Fitting an Antibody to a Charged and Greasy Helical Surface on a Bacterial DUF4129 Domain

The target is a DUF4129 domain-containing protein from bacteria. The surface chosen for binding poses a mixed chemical problem: mostly helical, it sets acidic and basic side chains beside small greasy patches, with a proline and a tyrosine near its edge. A binder must bury nonpolar surface there without leaving charges unanswered. Structures and outcomes alike were computed, not measured, so every statement about binding is a prediction drawn from models.

Target sequence: MWILTTIGFFSIVQKPRQSGLTIRSRVATDLDRLRTTYLPTLSATVAGAGTDYPYRATVGREEFALALAQIARDITYANFKGEVARRHGHERERTYSKVWGVLQELEGGSS
Starting antibody, heavy-chain and light-chain variable domains: VH: QVQLVETGGGLVQPGGSLRLSCEASEITLSENVMTWVRQAPGKGLEWVSLIADFGATFLSDSLKGRFTVSRDNSKNTMNLEMNSLRAGDTAVYYCARLDARTLRYLDVWGQGTTVTVSS VL: AIQLTQSPSSLSASVGDRVTITCQATHDTLRPVNWYQQKPGKAPKLLIYDTSKLQTGVPSRFSGSGFGTTFTFTISSLQPEDIATYFCHQSISILQIFGPGTKVEIK

Predicted starting complex, target first:
Amino acid sequence: MWILTTIGFFSIVQKPRQSGLTIRSRVATDLDRLRTTYLPTLSATVAGAGTDYPYRATVGREEFALALAQIARDITYANFKGEVARRHGHERERTYSKVWGVLQELEGGSS
Amino acid sequence: QVQLVETGGGLVQPGGSLRLSCEASEITLSENVMTWVRQAPGKGLEWVSLIADFGATFLSDSLKGRFTVSRDNSKNTMNLEMNSLRAGDTAVYYCARLDARTLRYLDVWGQGTTVTVSS
Amino acid sequence: AIQLTQSPSSLSASVGDRVTITCQATHDTLRPVNWYQQKPGKAPKLLIYDTSKLQTGVPSRFSGSGFGTTFTFTISSLQPEDIATYFCHQSISILQIFGPGTKVEIK
Repeated sequence: MWILTTIGFFSIVQKPRQSGLTIRSRVATDLDRLRTTYLPTLSATVAGAGTDYPYRATVGREEFALALAQIARDITYANFKGEVARRHGHERERTYSKVWGVLQELEGGSS
Repeated sequence: QVQLVETGGGLVQPGGSLRLSCEASEITLSENVMTWVRQAPGKGLEWVSLIADFGATFLSDSLKGRFTVSRDNSKNTMNLEMNSLRAGDTAVYYCARLDARTLRYLDVWGQGTTVTVSS
Repeated sequence: AIQLTQSPSSLSASVGDRVTITCQATHDTLRPVNWYQQKPGKAPKLLIYDTSKLQTGVPSRFSGSGFGTTFTFTISSLQPEDIATYFCHQSISILQIFGPGTKVEIK
């Protein structure tokens, strides 16, 4: 699963033989914000894993499910990109706007 | 009005067991996130456990292996099973609800039930 | 680990005095702080939620504010019925974190 949120961008997978989930990020501070705001049981960030994502941590499946519910309940903004700009500045907003632009290809690429 | 009522407190010897119950009125526990919070005599509030609306259970790290939290949907009760009790478990035990809209604060509290562990 | 502290641990003031209690978090969790009143022998009662919002039925002399790691709770004019211990709280997913409490007494 990929999620873009006002606290960061995350990739979530279950590794083979893992009972919990691996949460990966492009930016270490995204995982730090996730830990301190929603997932206090998220493990210490591991850097330099030699994968597609430079940072990762692990968490239990049920804790992640509750955190997703709380992230959803915290949505009070009318415009996601505007909220990202307000919290993280225009550089992060611009990056997310490029993702939005790429995803418009789904409208023409449904075949 | 939403009400929470704890029962099952009492005097127990060290190493003993007790089961606490929290019965809710005017809410369905399986639709709410519920907590157990305890307070030792003259001390502050300490989180014990939580049960999510979808049924997942969580305990404070220090209490894992000794305590278990559960929900009986047919009786609309939340239960705390306490085993291997120690003097440090002496407290008033409260059940409380996280606000249904936001899950950010405890908006309803029971009156508490007292557990005393003494030899 | 994320912790809340409170200052002062206790205070004594006259009826009509302004009382201020500070709650300090070890980390900026981005979560609001809530305030509970506990009278002797009673359960905690929610007064302030989401840092500054007054719970229904709570007198307007109670207020809260704060940002980042520092939060304040104020009683604008202390009344005899306000003798209690006051706790700050943050909810972080499963974790319920409480400050140690501030005991408020009348001189």

Antibody residues are counted sequentially along each chain. In the starting model, heavy-chain F54 and F58, both in CDR-H2, lay against the target's A65 and L66 and its E62 and E63, respectively. In CDR-H3, heavy-chain L103 rested on the target's Q70 and R73, while R104 formed a salt bridge with D74. Light-chain R31 also paired with D74, and light-chain I92 and L95 covered P40. Each step below was judged against the working design, meaning the best one so far.

1. The first step combined two CDR-L1 mutations, light-chain T29->N and R31->K, and the pair scored below the working design. T29 had made a backbone H-bond to the target's T37; N29 only brushed T36 and T37. K31 kept the salt bridge with D74 and added a side-chain H-bond to the backbone of T37. The lost bond at 29 may explain the decline, but the two mutations were not separated. The starting design stayed in place.

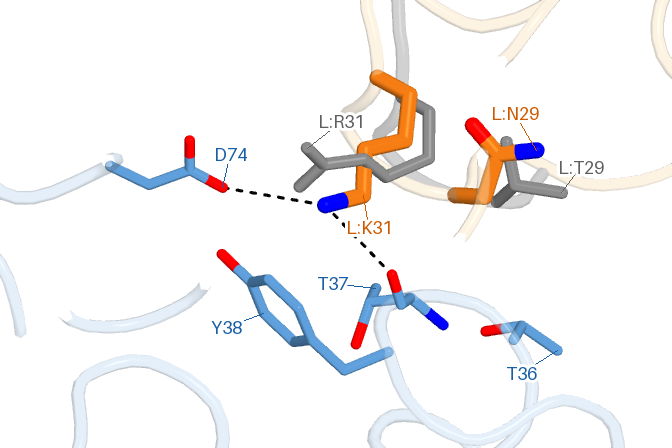
Light-chain T29->N and R31->K beside the target's T36, T37, Y38 and D74, with old side chains gray, new ones orange and target residues blue. The close-ups each come from a single predicted structure, whose polar contacts are dashed; the text counts only contacts that most of the models share.

2. Next came heavy-chain D53->N in CDR-H2 with light-chain L95->Y in CDR-L3. This double mutant was expected to be a far weaker binder. Before the change, D53 came only lightly near the target's R73, and L95 packed against P40. Afterwards the antibody could not be placed reliably, leaving no new contacts to read. Tyrosine's greater bulk may have been unwelcome beside P40, though D53->N could also have contributed. The working design did not change.

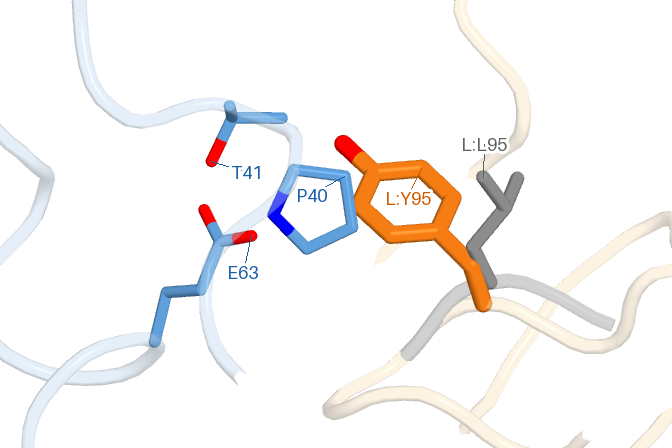
Light-chain L95->Y near the target's P40, T41 and E63.

3. Heavy-chain L103->E in CDR-H3 was paired with light-chain H27->Q in CDR-L1, and together they were predicted to be helpful. L103 had rested on the target's Q70 and R73. E103 still lay against R73, now with a salt bridge to it and a side-chain H-bond to Q70. Q27 touched T36 lightly, where H27 had no lasting contact. A polar side chain probably suits the Q70 and R73 patch better than a greasy one, but the gain belongs to the pair. Both mutations entered the working design.

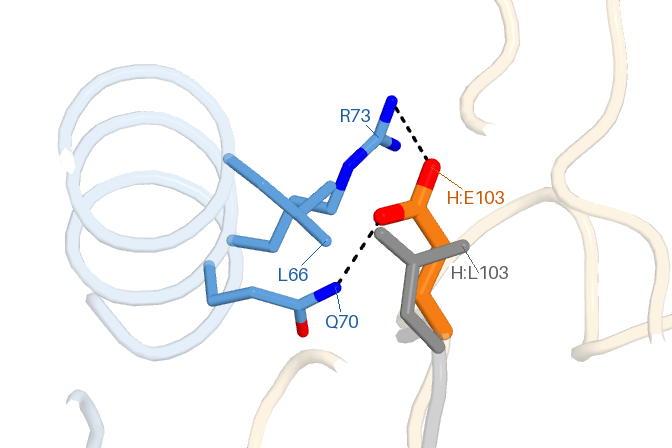
Heavy-chain L103->E facing the target's L66, Q70 and R73.

4. Two neighbors in CDR-H3 were then changed, heavy-chain E103->L and R104->K, with a predicted loss. L103 again packed on the target's Q70 and R73, without the H-bond or salt bridge that E103 had made. K104 preserved the salt bridge with D74, and light-chain R31 gained a side-chain H-bond to the backbone of T37. Lost polar contacts at 103 are a likely reason, although R104->K cannot be cleared of blame. E103 and R104 were retained.

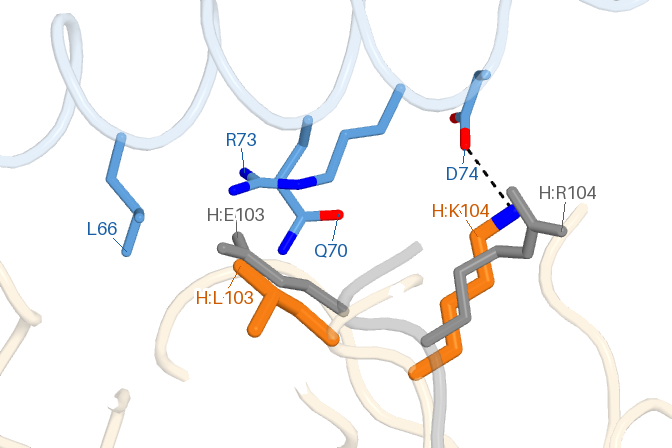
Heavy-chain E103->L and R104->K beside the target's L66, Q70, R73 and D74.

5. The fifth step altered both CDR-H2 phenylalanines, heavy-chain F54->M and F58->K. The result scored far below the working design. F54 had covered the target's A65 and L66, and F58 had lain along E62 and E63. With both rings gone, the model gave no trustworthy placement. Losing two broad nonpolar surfaces at once is a plausible cause, and lysine's positive charge near the two glutamates did not rescue the design. Neither mutation was kept, and their separate effects remain unknown.

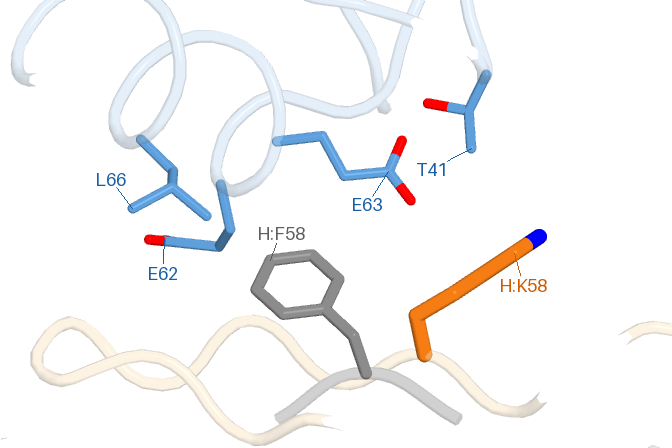
Heavy-chain F58->K near the target's T41, E62, E63 and L66.

6. Heavy-chain R104->A was tested alone in CDR-H3 and was predicted to be strongly harmful. R104 had formed a salt bridge with the target's D74; A104 made no lasting contact. Elsewhere, light-chain S93 lost its side-chain H-bond to the backbone of Y38. Alanine is small and uncharged, so the likeliest reason is that D74 lost one of its positive partners. Because this was a single mutation, the large drop can be assigned to position 104. R104 stayed.

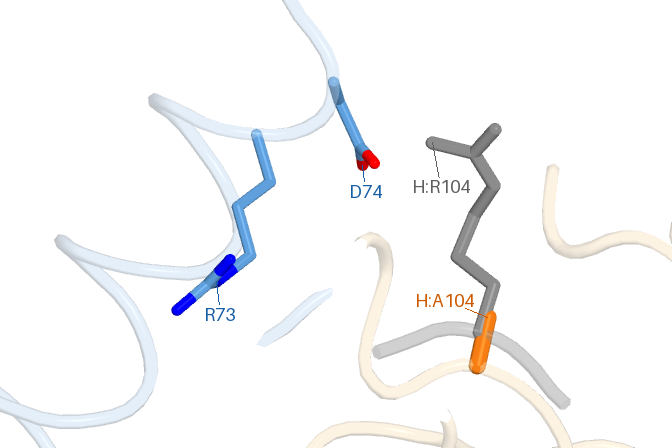
Heavy-chain R104->A opposite the target's R73 and D74.

7. Heavy-chain F58->Y in CDR-H2 and light-chain T29->G in CDR-L1 were introduced together, and a large predicted loss followed. F58 had packed on the target's E62 and E63, while T29 had made a backbone H-bond to T37. No dependable arrangement of the complex emerged with the new residues. Tyrosine keeps the ring but adds a polar hydroxyl, and glycine makes a loop more flexible; either change could have hurt. The working design was left as it stood.

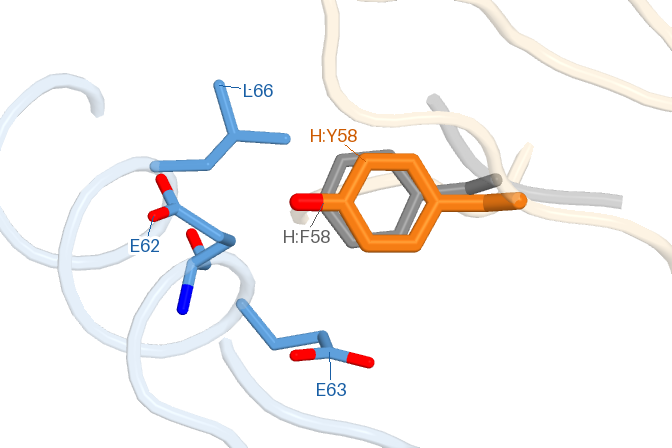
Heavy-chain F58->Y against the target's E62, E63 and L66.

8. Two adjacent CDR-L3 residues changed next, light-chain S93->G and I94->L, and this version scored above the working design. S93 had used its side chain to H-bond to the backbone of the target's Y38; G93 instead made a backbone H-bond to Q70. I94 had packed on E63, whereas L94 made only light contact with T41, E63 and L66. Heavy-chain E103 also lost its H-bond to Q70. These mixed exchanges do not clearly explain the gain, and it cannot be divided between the mutations. Both were carried forward.

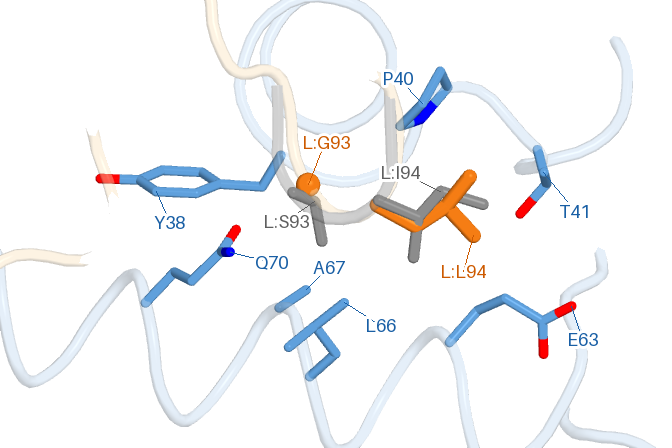
Light-chain S93->G and I94->L among the target's Y38, P40, T41, E63, L66, A67 and Q70.

9. In CDR-H2, heavy-chain F58->Q was tried by itself and was expected to be a far weaker binder. F58 was now packing on the target's L66 as well as E62 and E63. With Q58, the model lost confidence in how the partners fit together. Glutamine is polar and has no ring, so it probably could not replace the nonpolar surface that phenylalanine offered. This time no second mutation clouded the reading, and F58 remained.

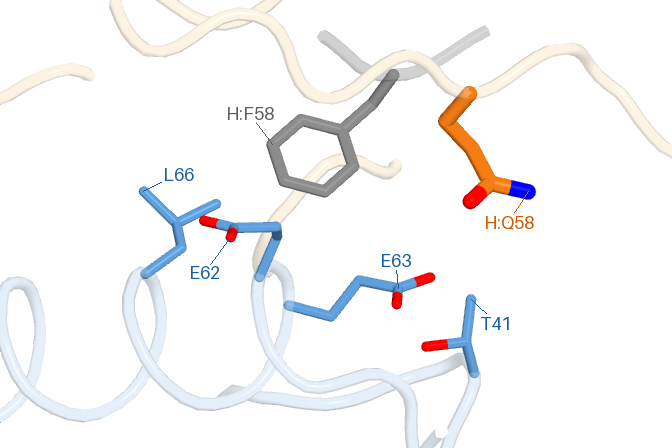
Heavy-chain F58->Q near the target's T41, E62, E63 and L66.

10. Light-chain G93->E, a single mutation in CDR-L3, scored far below the working design. G93 had made a backbone H-bond to the target's Q70. Once glutamate was present, no binding arrangement could be trusted. The probable difficulty is a long, charged side chain where glycine had none, close to the target surface. G93 was kept.

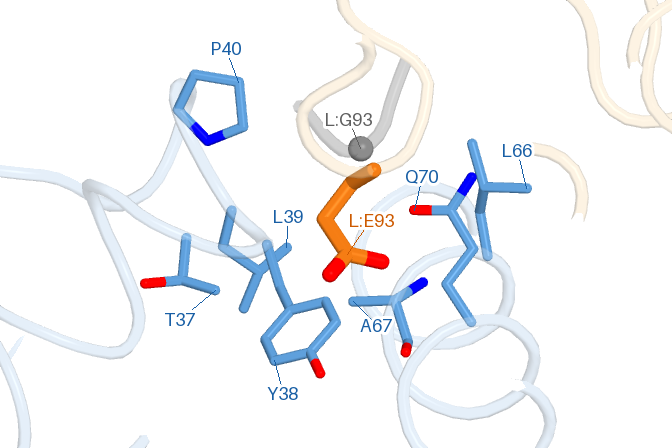
Light-chain G93->E, laid onto the earlier design's pose, near the target's T37, Y38, L39, P40, L66, A67 and Q70.

11. Heavy-chain E103->R reversed the charge at one CDR-H3 position, and a predicted gain resulted. E103 had packed on the target's R73 and formed a salt bridge with it. R103 still packed there, but with like charges close together. Heavy-chain T102 gained a backbone H-bond to Q70, while light-chain G93 lost its own. Simple charge pairing would have favored glutamate, so the contacts leave this improvement largely unexplained. R103 joined the working design.

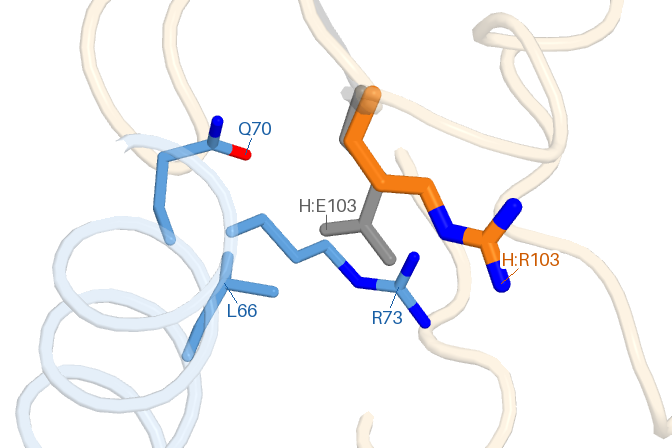
Heavy-chain E103->R beside the target's L66, Q70 and R73.

12. Light-chain I92->L, a lone change in CDR-L3, was predicted to be very harmful. I92 had packed on the target's T37 and P40. L92 reached T36, T37, Y38 and P40, but only lightly, while light-chain L94 moved into fuller contact with E63. The two side chains are equally greasy and similar in size, so their different branching is the likely issue. I92 was restored.

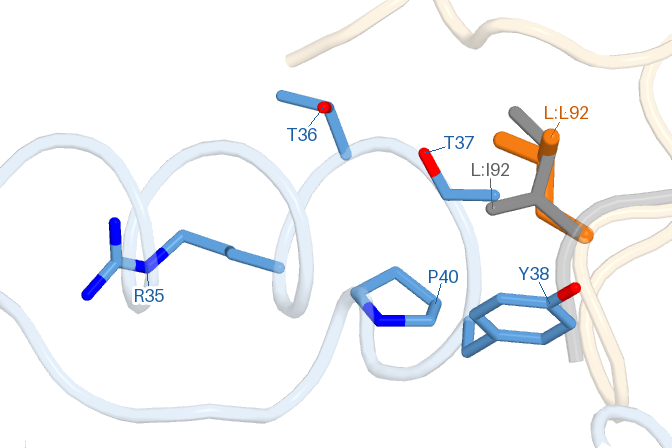
Light-chain I92->L near the target's R35, T36, T37, Y38 and P40.

13. CDR-H3 then received heavy-chain R101->F and R103->L, and the double mutant scored far below the working design. The backbone H-bond from R101 to the target's R73 disappeared, and F101 touched R73 only lightly. L103 packed on Q70 and R73. Heavy-chain T102 lost its backbone H-bond to Q70, although light-chain G93 regained one; F58 no longer packed on L66. Two greasy side chains probably suit this polar patch poorly, but their shares cannot be separated. Both arginines stayed.

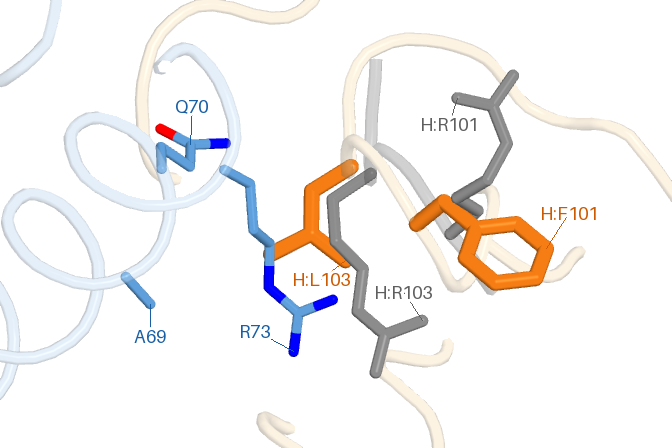
Heavy-chain R101->F and R103->L facing the target's A69, Q70 and R73.

14. Light-chain G93->A, made alone in CDR-L3, was predicted to be harmless, scoring about level with the working design. G93 had grazed the target's T37, Y38 and L66; A93 packed on L66, and light-chain I92 gained contact with Y38. Alanine adds only a methyl group, small enough, it seems, to be accommodated. With no clear advantage, it was not carried forward.

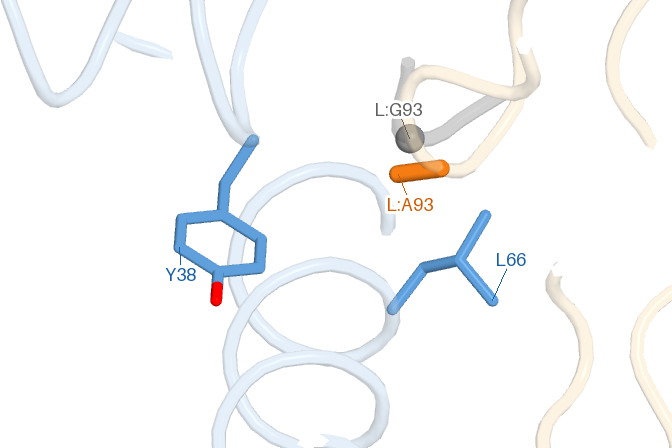
Light-chain G93->A beside the target's Y38 and L66.

15. The last step joined light-chain D28->P in CDR-L1 to L95->I in CDR-L3, and was expected to give a far weaker binder. Yet P28 touched the target's T36 as lightly as D28 had, I95 still packed on P40, and L94 gained contact with E63. The listed contacts therefore do not explain the fall, nor show which mutation caused it. Neither was adopted.

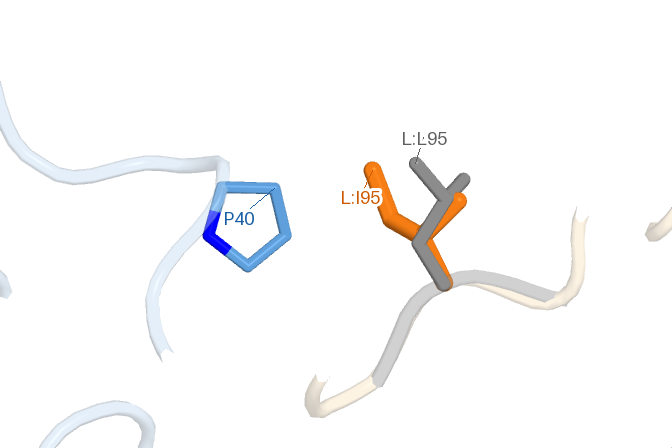
Light-chain L95->I against the target's P40.

The best design overall was therefore the one reached at step 11. It differs from the start by heavy-chain L103->R and light-chain H27->Q, S93->G and I94->L, and is predicted to bind far better than the starting antibody.

Final antibody, heavy-chain and light-chain variable domains: VH: QVQLVETGGGLVQPGGSLRLSCEASEITLSENVMTWVRQAPGKGLEWVSLIADFGATFLSDSLKGRFTVSRDNSKNTMNLEMNSLRAGDTAVYYCARLDARTRRYLDVWGQGTTVTVSS VL: AIQLTQSPSSLSASVGDRVTITCQATQDTLRPVNWYQQKPGKAPKLLIYDTSKLQTGVPSRFSGSGFGTTFTFTISSLQPEDIATYFCHQSIGLLQIFGPGTKVEIK

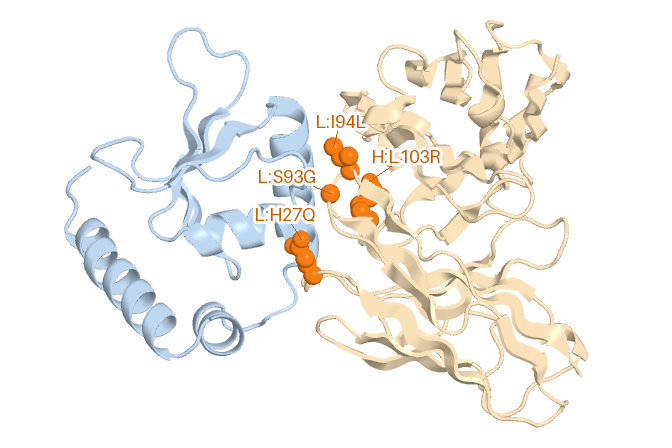
The whole final complex, with the target pale blue, the antibody pale orange and the side chains changed from the start shown as orange spheres.

What this target wants from a binder, according to the predictions, is a nonpolar anchor flanked by well-placed charge. Heavy-chain position 58 favors phenylalanine over E62, E63 and L66: glutamine failed alone, and lysine and tyrosine failed in pairs. Phenylalanine at 54 suits A65 and L66, though its replacement was never tested alone. Heavy-chain position 104 needs a positive side chain for D74; arginine is the safest choice, since lysine kept the salt bridge but appeared only in a weaker pair.

At heavy-chain 103, facing Q70 and R73, the predictions favor a long polar side chain, with arginine above glutamate and leucine weaker in every pairing. In the light chain, isoleucine at 92 fits T37 and P40 better than leucine, and position 93 should stay small: glycine or alanine, not glutamate. Leucine at 95 and threonine at 29 are sensible to keep, although the evidence comes only from paired mutations. Above all, the predictions advise against trimming the charge that meets D74, putting polar groups in place of the F58 ring, or crowding the light-chain loop at 93.